# Mutating a minibinder against a histidine kinase domain

The target is a signal transduction histidine kinase dimerisation/phosphoacceptor domain-containing protein from Acidobacteriota.

Target sequence: MTSSLAARPGVCRGNLDEQGSRVPADATDLTALFHRLNNQLGVILAHAELLQVRAGDEQSRSRASEVVRGALDALTTTREIREQWEGSRPSKE

Starting binder: SSLERVIEEVIDEIERTYADDPEIQEALREFRDEAVRIARDDENPLERILRLVEEFIEQYPDLAGDMSRLIRELVRADENQ

Co-folded model of the target and the binder:
């Protein structure tokens, strides 16, 4: 029963011979981690934009604007990392 | 209104992105209906719609990026009124 993980989507043991419960099956798949990071950055971005709109003074608005810019840059960097990682994987069609 | 038009355009795009997800489709429909109602009827629509966006993101964090775009477009439309 060593690595004969079924191909069922809800149960994933990974191809890295990691044995354990299905938690954390998504941690062995970098695609799922990139998706999760994008979602986390999306939440940060959305709340920073809300802070920017609701700021009561220029300093607070400026700080929120910096967070918005940083979150957008991080999303771009994450996408670049994902694309480079995917391009370095063995080819599979 | 400008806000109403932005809501319809952006939500239509998100609905197409998640066309095969009936739970998200229903959530977007409910969001659209309430946001459009606020845009038509409320004295201070931008803040109330932004609160609705915040509540939506809490339930559907996977769509937070899409909703951040909606926030930007709503603010831009409101500033141009």
């Amino acid at each position: 029963m060593t690595s004969s993980l079924a191909a069922r989507p809800g149960v994933c043991r990974g191809n890295l011979d990691e044995q354990g419960s299905r938690v954390p099956a998504d941690a062995t798949d970098l695609t799922a981690l990139f998706h999760r990071l994008n979602n986390q950055l999306g939440v940060i971005l959305a709340h920073a934009e809300l802070l920017q709109v609701r700021a009561g003074d220029e300093q607070s608005r400026s700080r929120a604007s910096e967070v918005v810019r940083g979150a957008l840059d991080a999303l771009t960097t994450t996408r670049e990392i994902r694309e480079q990682w995917e391009g370095s994987r063995p080819s599979k069609e | 209104s400008s806000l109403e038009r932005v809501i319809e355009e952006v939500i239509d795009e998100i609905e197409r992105t998640y066309a095969d997800d009936p739970e998200i489709q229903e959530a977007l429909r409910e969001f659209r209906d309430e946001a459009v109602r606020i845009a038509r009827d409320d004295e201070n629509p931008l803040e109330r719609i932004l609160r609705l966006v915040e509540e939506f993101i809490e339930q559907y964090p996977d769509l937070a990026g899409d909703m951040s775009r909606l926030i930007r477009e709503l603010v831009r439309a409101d500033e141009n009124q």

All structures and outcomes described here are predictions from a structural model, plausible but untested by experiment.

## Leu50→Ile + Glu58→Leu

For this binder, Leu50→Ile + Glu58→Leu was predicted to hinder binding severely. In the parent (the best design so far, here the starting sequence), Leu50 of binder helix 3 lay against the target's own Leu50 and Val53. Binder Glu58, on the same helix, made no lasting contact with the target.

The variant could not be placed reliably on the target. Isoleucine branches closer to the backbone than leucine and may have fitted the hydrophobic patch poorly, while Glu58→Leu removed a charge. Either mutation could have been responsible. The parent was retained.

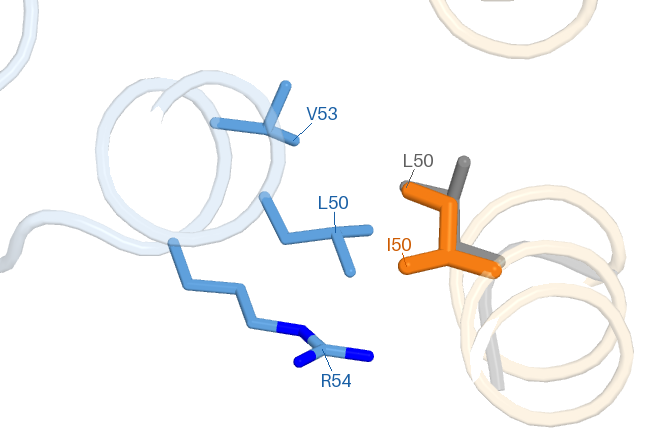
Leu50→Ile laid onto the parent's pose, with the old side chain in gray, the new one in orange and target Leu50, Val53 and Arg54 in blue. These views use one predicted model apiece and draw its polar contacts as dashes; the text counts only contacts that most of the models share.

## Glu54→Gln

With Glu54→Gln, the binder was predicted to hold the target far more loosely. Glu54, on binder helix 3, had rested against target Leu50 and formed a salt bridge with target Arg54, but the variant had no dependable bound arrangement. Glutamine is nearly the same size as glutamate and can still form hydrogen bonds, so the missing negative charge was the likeliest cause. The mutation was dropped.

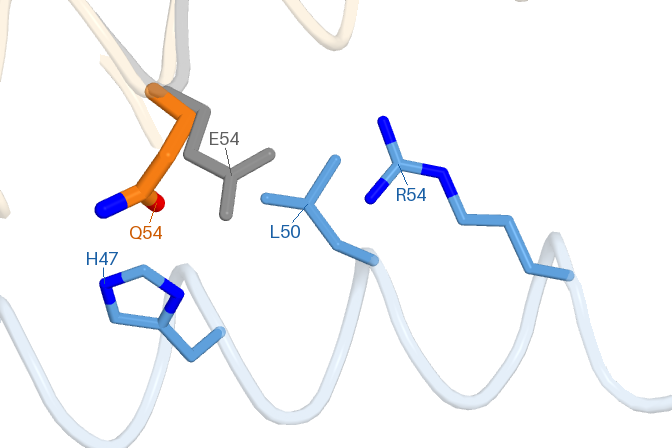
Glu54→Gln overlaid on the parent's pose, with target His47, Leu50 and Arg54.

## Arg72→Met

The modelled grip of the Arg72→Met variant loosened. In the parent, Arg72 of binder helix 4 lay along target Glu49 and made a salt bridge with it. Methionine is long and flexible but cannot pair with a carboxylate, which may explain why the model found no convincing binding mode. Arginine stayed.

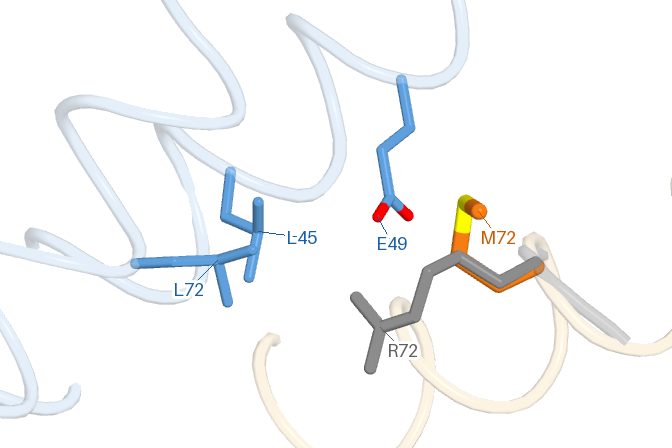
Arg72→Met overlaid on the parent's pose, near target Leu45, Glu49 and Leu72.

## Arg72→Lys

The binder with Arg72→Lys also underperformed the parent in the predictions, and its placement was again uncertain. Lysine preserved the positive charge, so charge alone was evidently not enough opposite target Glu49. Arginine reaches farther, and its flat guanidinium group can engage both oxygens of a carboxylate. A need for that geometry would account for the lysine and methionine results alike. The parent was unchanged.

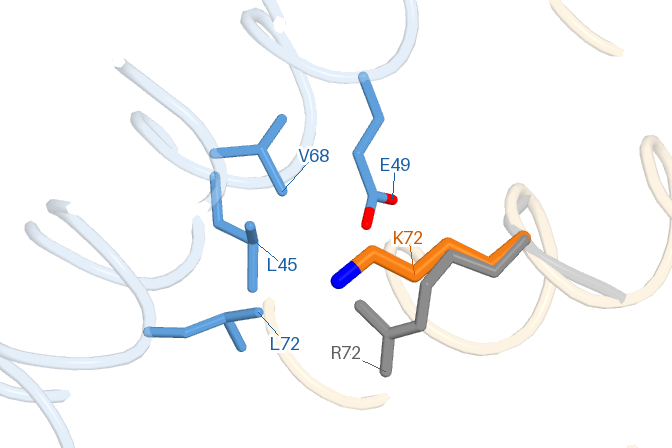
Arg72→Lys overlaid on the parent's pose, with target Leu45, Glu49, Val68 and Leu72.

## Ala64→Leu

As a result of Ala64→Leu, much of the predicted affinity was lost. Ala64, on binder helix 4, had nestled against target Gly42 and Val43. Glycine has no side chain and lets a neighboring helix approach closely, leaving little room between the two. Leucine was probably too large for this space, and the variant yielded no trustworthy complex. It was discarded.

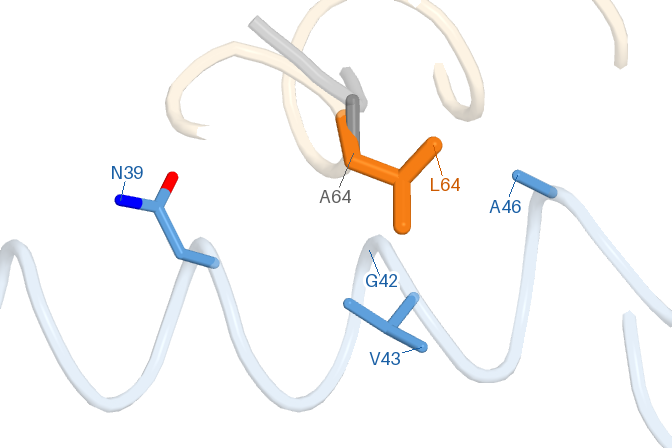
Ala64→Leu beside target Asn39, Gly42, Val43 and Ala46.

## Gly65→Tyr

With Gly65→Tyr in place, the binder appeared in the model to outbind the parent. Gly65 of binder helix 4 had only grazed target Gly42, whereas the tyrosine reached target Leu45 and Leu75. Its ring presumably covered hydrophobic surface that glycine had left unused, so adjacent positions on one helix had very different room for bulk.

Elsewhere, binder Ile71 gained contact with target Glu49, and binder Arg51 came close to the similarly charged target Arg54. This variant became the parent.

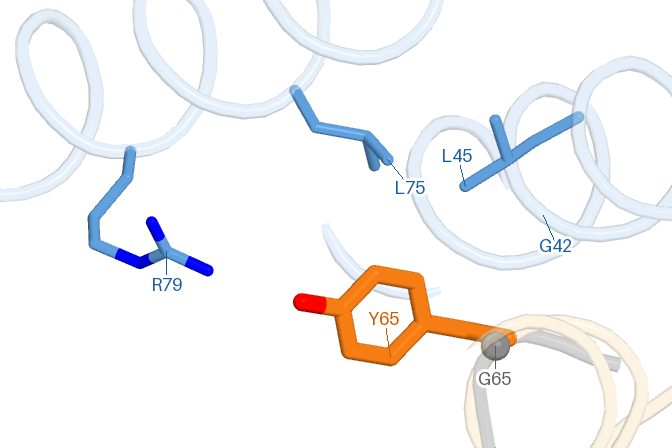
Gly65→Tyr with target Gly42, Leu45, Leu75 and Arg79.

## Arg51→Asp + Asp62→Leu

For this binder, Arg51→Asp + Asp62→Leu was computed to help binding. On binder helix 3, Asp51 replaced the close approach of like charges with a salt bridge to target Arg54. Binder Glu47, already paired with that arginine, added a backbone hydrogen bond to it. On helix 4, Asp62 had rested against target Asn39 and hydrogen-bonded to it, while Leu62 only brushed it.

Turning repulsion into attraction was the more natural explanation for the gain, but neither mutation was tested alone. Both were carried forward.

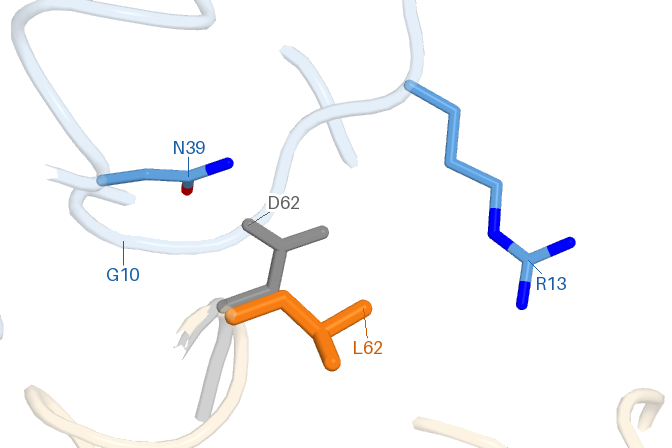
Asp62→Leu, with the old binder laid onto the new pose, near target Gly10, Arg13 and Asn39.

## Glu47→Asn

With Glu47→Asn, the binder was expected to hold the target about as tightly as the parent did. Asn47, on binder helix 3, kept the backbone hydrogen bond to target Arg54 but lost the salt bridge. Binder Asp51 and Glu54 remained available to pair with the arginine, which may have made this charge dispensable. With no clear gain, Glu47 was kept.

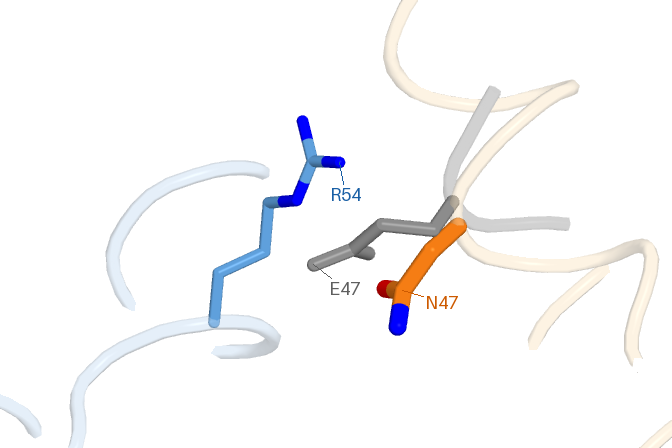
Glu47→Asn beside target Arg54.

## Val75→Gly

The predicted grip of the Val75→Gly variant tightened. Val75, toward the end of binder helix 4, had pressed against target Val53, and glycine made only a glancing contact there. Meanwhile, binder Leu50 gained contact with target Arg54.

Removing a hydrophobic contact usually carries a cost, and glycine tends to destabilize helices. The smaller residue may have let the binder settle differently, although the contacts did not fully explain the improvement. The variant became the parent.

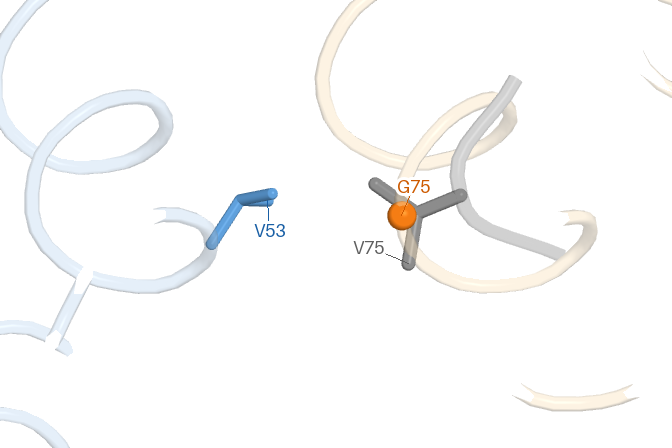
Val75→Gly opposite target Val53.

## Glu54→Asn + Ala64→Val

The binder with Glu54→Asn + Ala64→Val fell far short of the parent in the predictions and had no well-defined position on the target. Binder Glu54 had been lying against target His47 and Leu50 while pairing with Arg54, and asparagine is both shorter and uncharged. Valine added a branched side chain where binder Ala64 met target Gly42 and Val43.

Both changes echoed earlier unfavorable single mutations, though their shares in this loss could not be separated. Neither was kept.

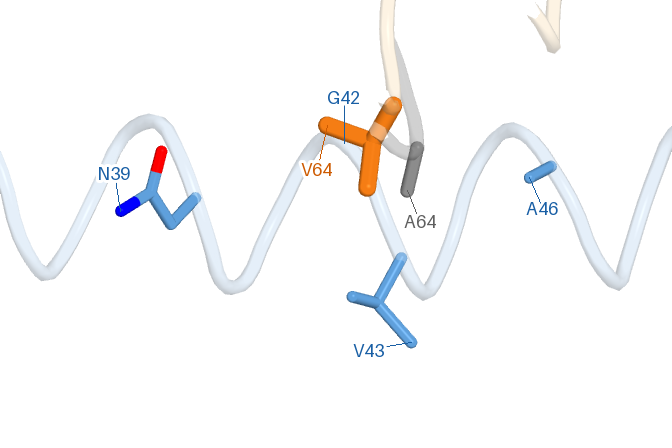
Ala64→Val with target Asn39, Gly42, Val43 and Ala46.

## Leu62→Glu

After Leu62→Glu, predicted affinity was neither gained nor lost to any clear degree. Like leucine, glutamate at this helix 4 position only skimmed target Asn39. That hydrophobic and charged side chains fared alike suggested that the position contributed little to the interface. Leu62 remained.

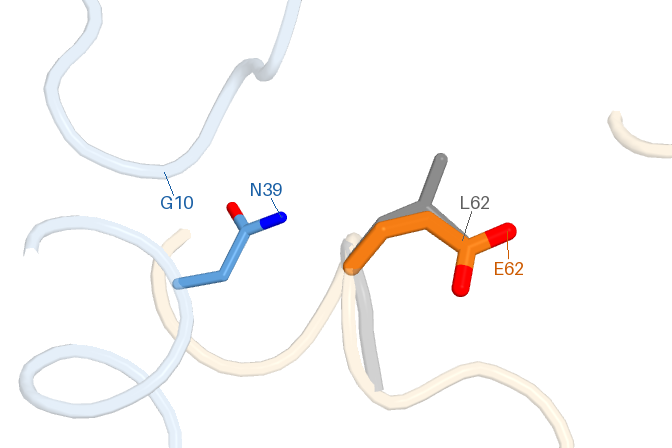
Leu62→Glu, with the old binder laid onto the new pose, near target Gly10 and Asn39.

## Asp66→Gly

With Asp66→Gly in place, the modelled binder appeared to match the parent. Neither residue at this position on helix 4 made persistent contact with the target, so there was no direct interaction to lose. The binder shifted on the target without evident benefit, and the mutation was not adopted.

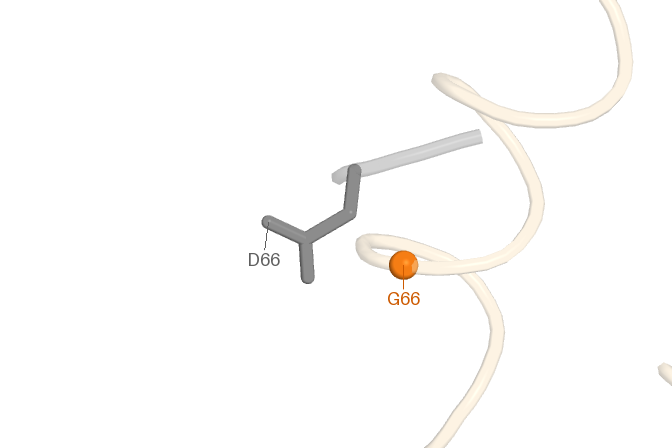
Asp66→Gly, with no target residue close enough to be drawn.

## Ile57→Val

For this binder, Ile57→Val was roughly binding-neutral in the predictions. Ile57 of binder helix 3 had lightly touched target Ala46 and His47. In the variant, the binder shifted and the shorter valine sat more fully against Ala46. These similar, branched hydrophobic residues seemed to serve equally well, and isoleucine was retained.

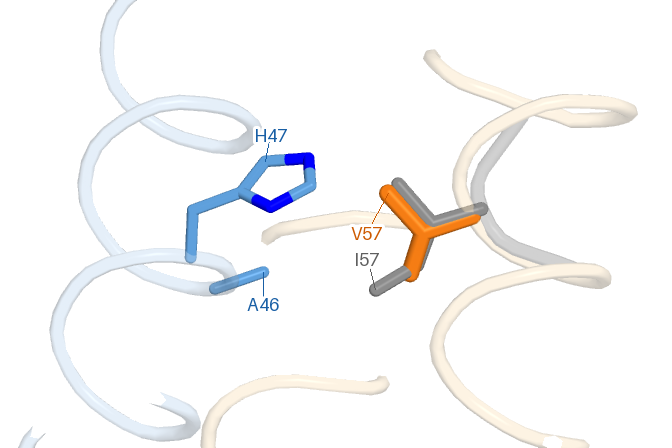
Ile57→Val, with the old binder laid onto the new pose, beside target Ala46 and His47.

## Ile14→Met + Ile57→Val

Carrying Ile14→Met + Ile57→Val, the binder was predicted to bind much like the parent. Binder Val57 again rested against target Ala46, replacing isoleucine's light contacts with Ala46 and His47. Position 14, on binder helix 1, had no sustained contact with the target as either residue. Since Ile57→Val alone had been neutral, methionine apparently added little. The parent stood.

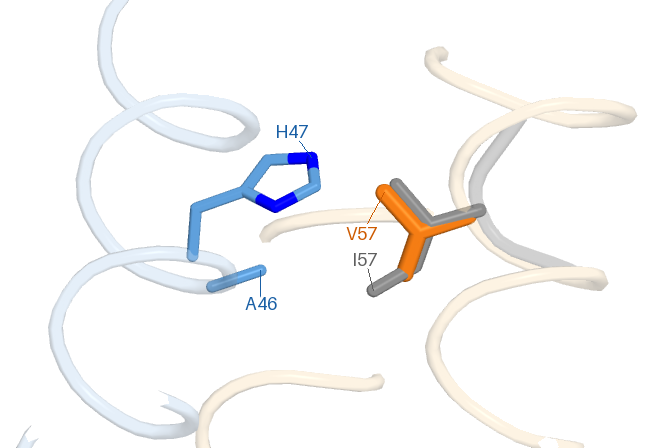
Ile57→Val in the double mutant, with the old binder laid onto the new pose, near target Ala46 and His47.

## Leu50→Trp

The computed grip of the Leu50→Trp variant neither tightened nor loosened appreciably. Tryptophan on binder helix 3 met the same target residues as leucine had: Leu50, Val53 and Arg54. Binder Val53 gained contact with target Leu50, and binder Ile71 with target Val53, but binder Glu47 lost its backbone hydrogen bond to target Arg54.

These changes may have offset each other. The site evidently had room for a large ring, so any difficulty with the earlier isoleucine was unlikely to have been one of size. Leucine was kept.

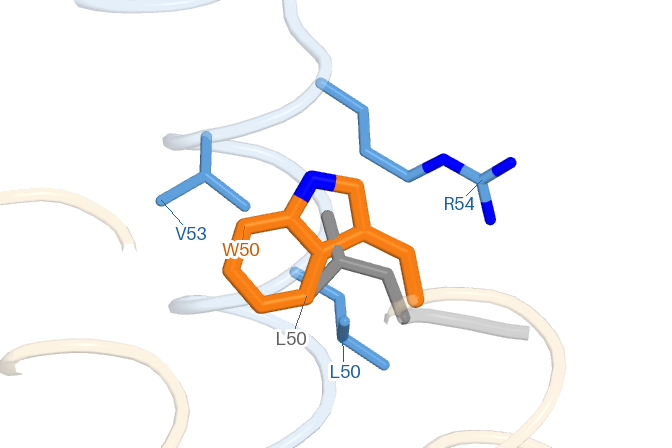
Leu50→Trp against target Leu50, Val53 and Arg54.

## Asp51→Arg + Arg72→Trp

The binder with Asp51→Arg + Arg72→Trp was predicted to underperform the parent by a wide margin, and no credible complex emerged. Arginine at binder position 51 put a positive charge where aspartate had paired with target Arg54. Tryptophan at binder position 72 could not reproduce the salt bridge with target Glu49.

Earlier designs had tolerated Arg51, whereas both single replacements of Arg72 had been unfavorable. This cast suspicion on the tryptophan without isolating it. Both mutations were rejected.

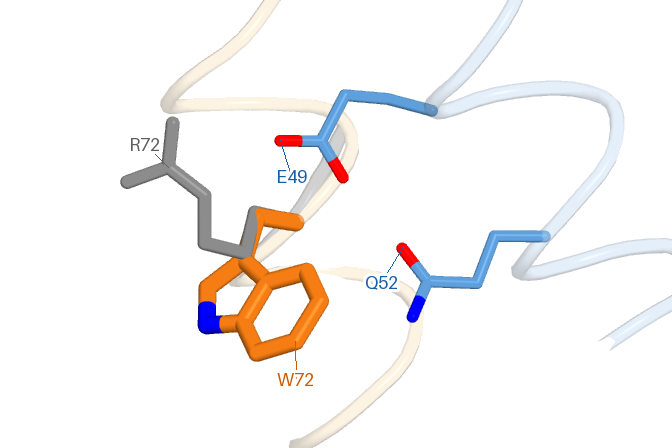
Arg72→Trp overlaid on the parent's pose, near target Glu49 and Gln52.

## The resulting design and the target's preferences

The best design combined Arg51→Asp + Asp62→Leu + Gly65→Tyr + Val75→Gly. It was predicted to bind far better than the starting binder, and its interface was modelled with confidence.

Final binder: SSLERVIEEVIDEIERTYADDPEIQEALREFRDEAVRIARDDENPLERILDLVEEFIEQYPLLAYDMSRLIRELGRADENQ

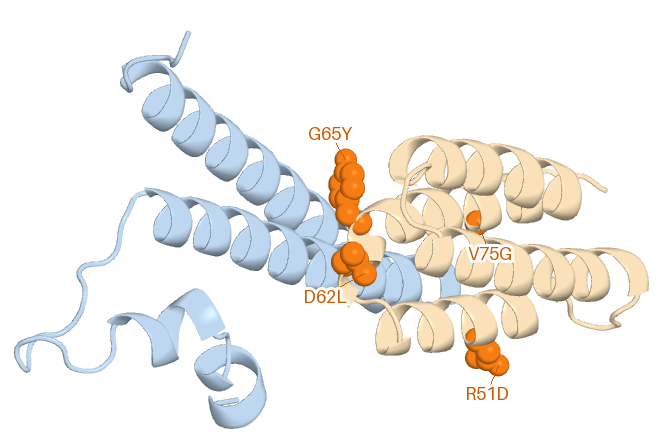
The final complex, with the target in pale blue, the binder in pale orange and the side chains that differ from the start as orange spheres.

The predictions favored a hydrophobic interface on binder helices 3 and 4, supported by complementary charges. Target Arg54 was best met by acidic residues: Glu54 above all, probably Asp51, and less critically Glu47. Target Glu49 called for arginine at binder position 72, where even lysine fell short.

Among the nonpolar contacts, the model preferred a small alanine at binder position 64 against target Gly42 and Val43, and a large tyrosine at 65 against target Leu45 and Leu75. Leucine or tryptophan suited position 50, and glycine outperformed valine at 75. Binder Ser68 and Ile71 covered the region around target Ala46 but were never varied. Binder positions 14, 57, 62 and 66 tolerated the substitutions tried.

On this computed evidence, a binder should avoid neutralizing its Glu54, replacing its Arg72 or enlarging its Ala64, and probably also placing a positive charge beside target Arg54.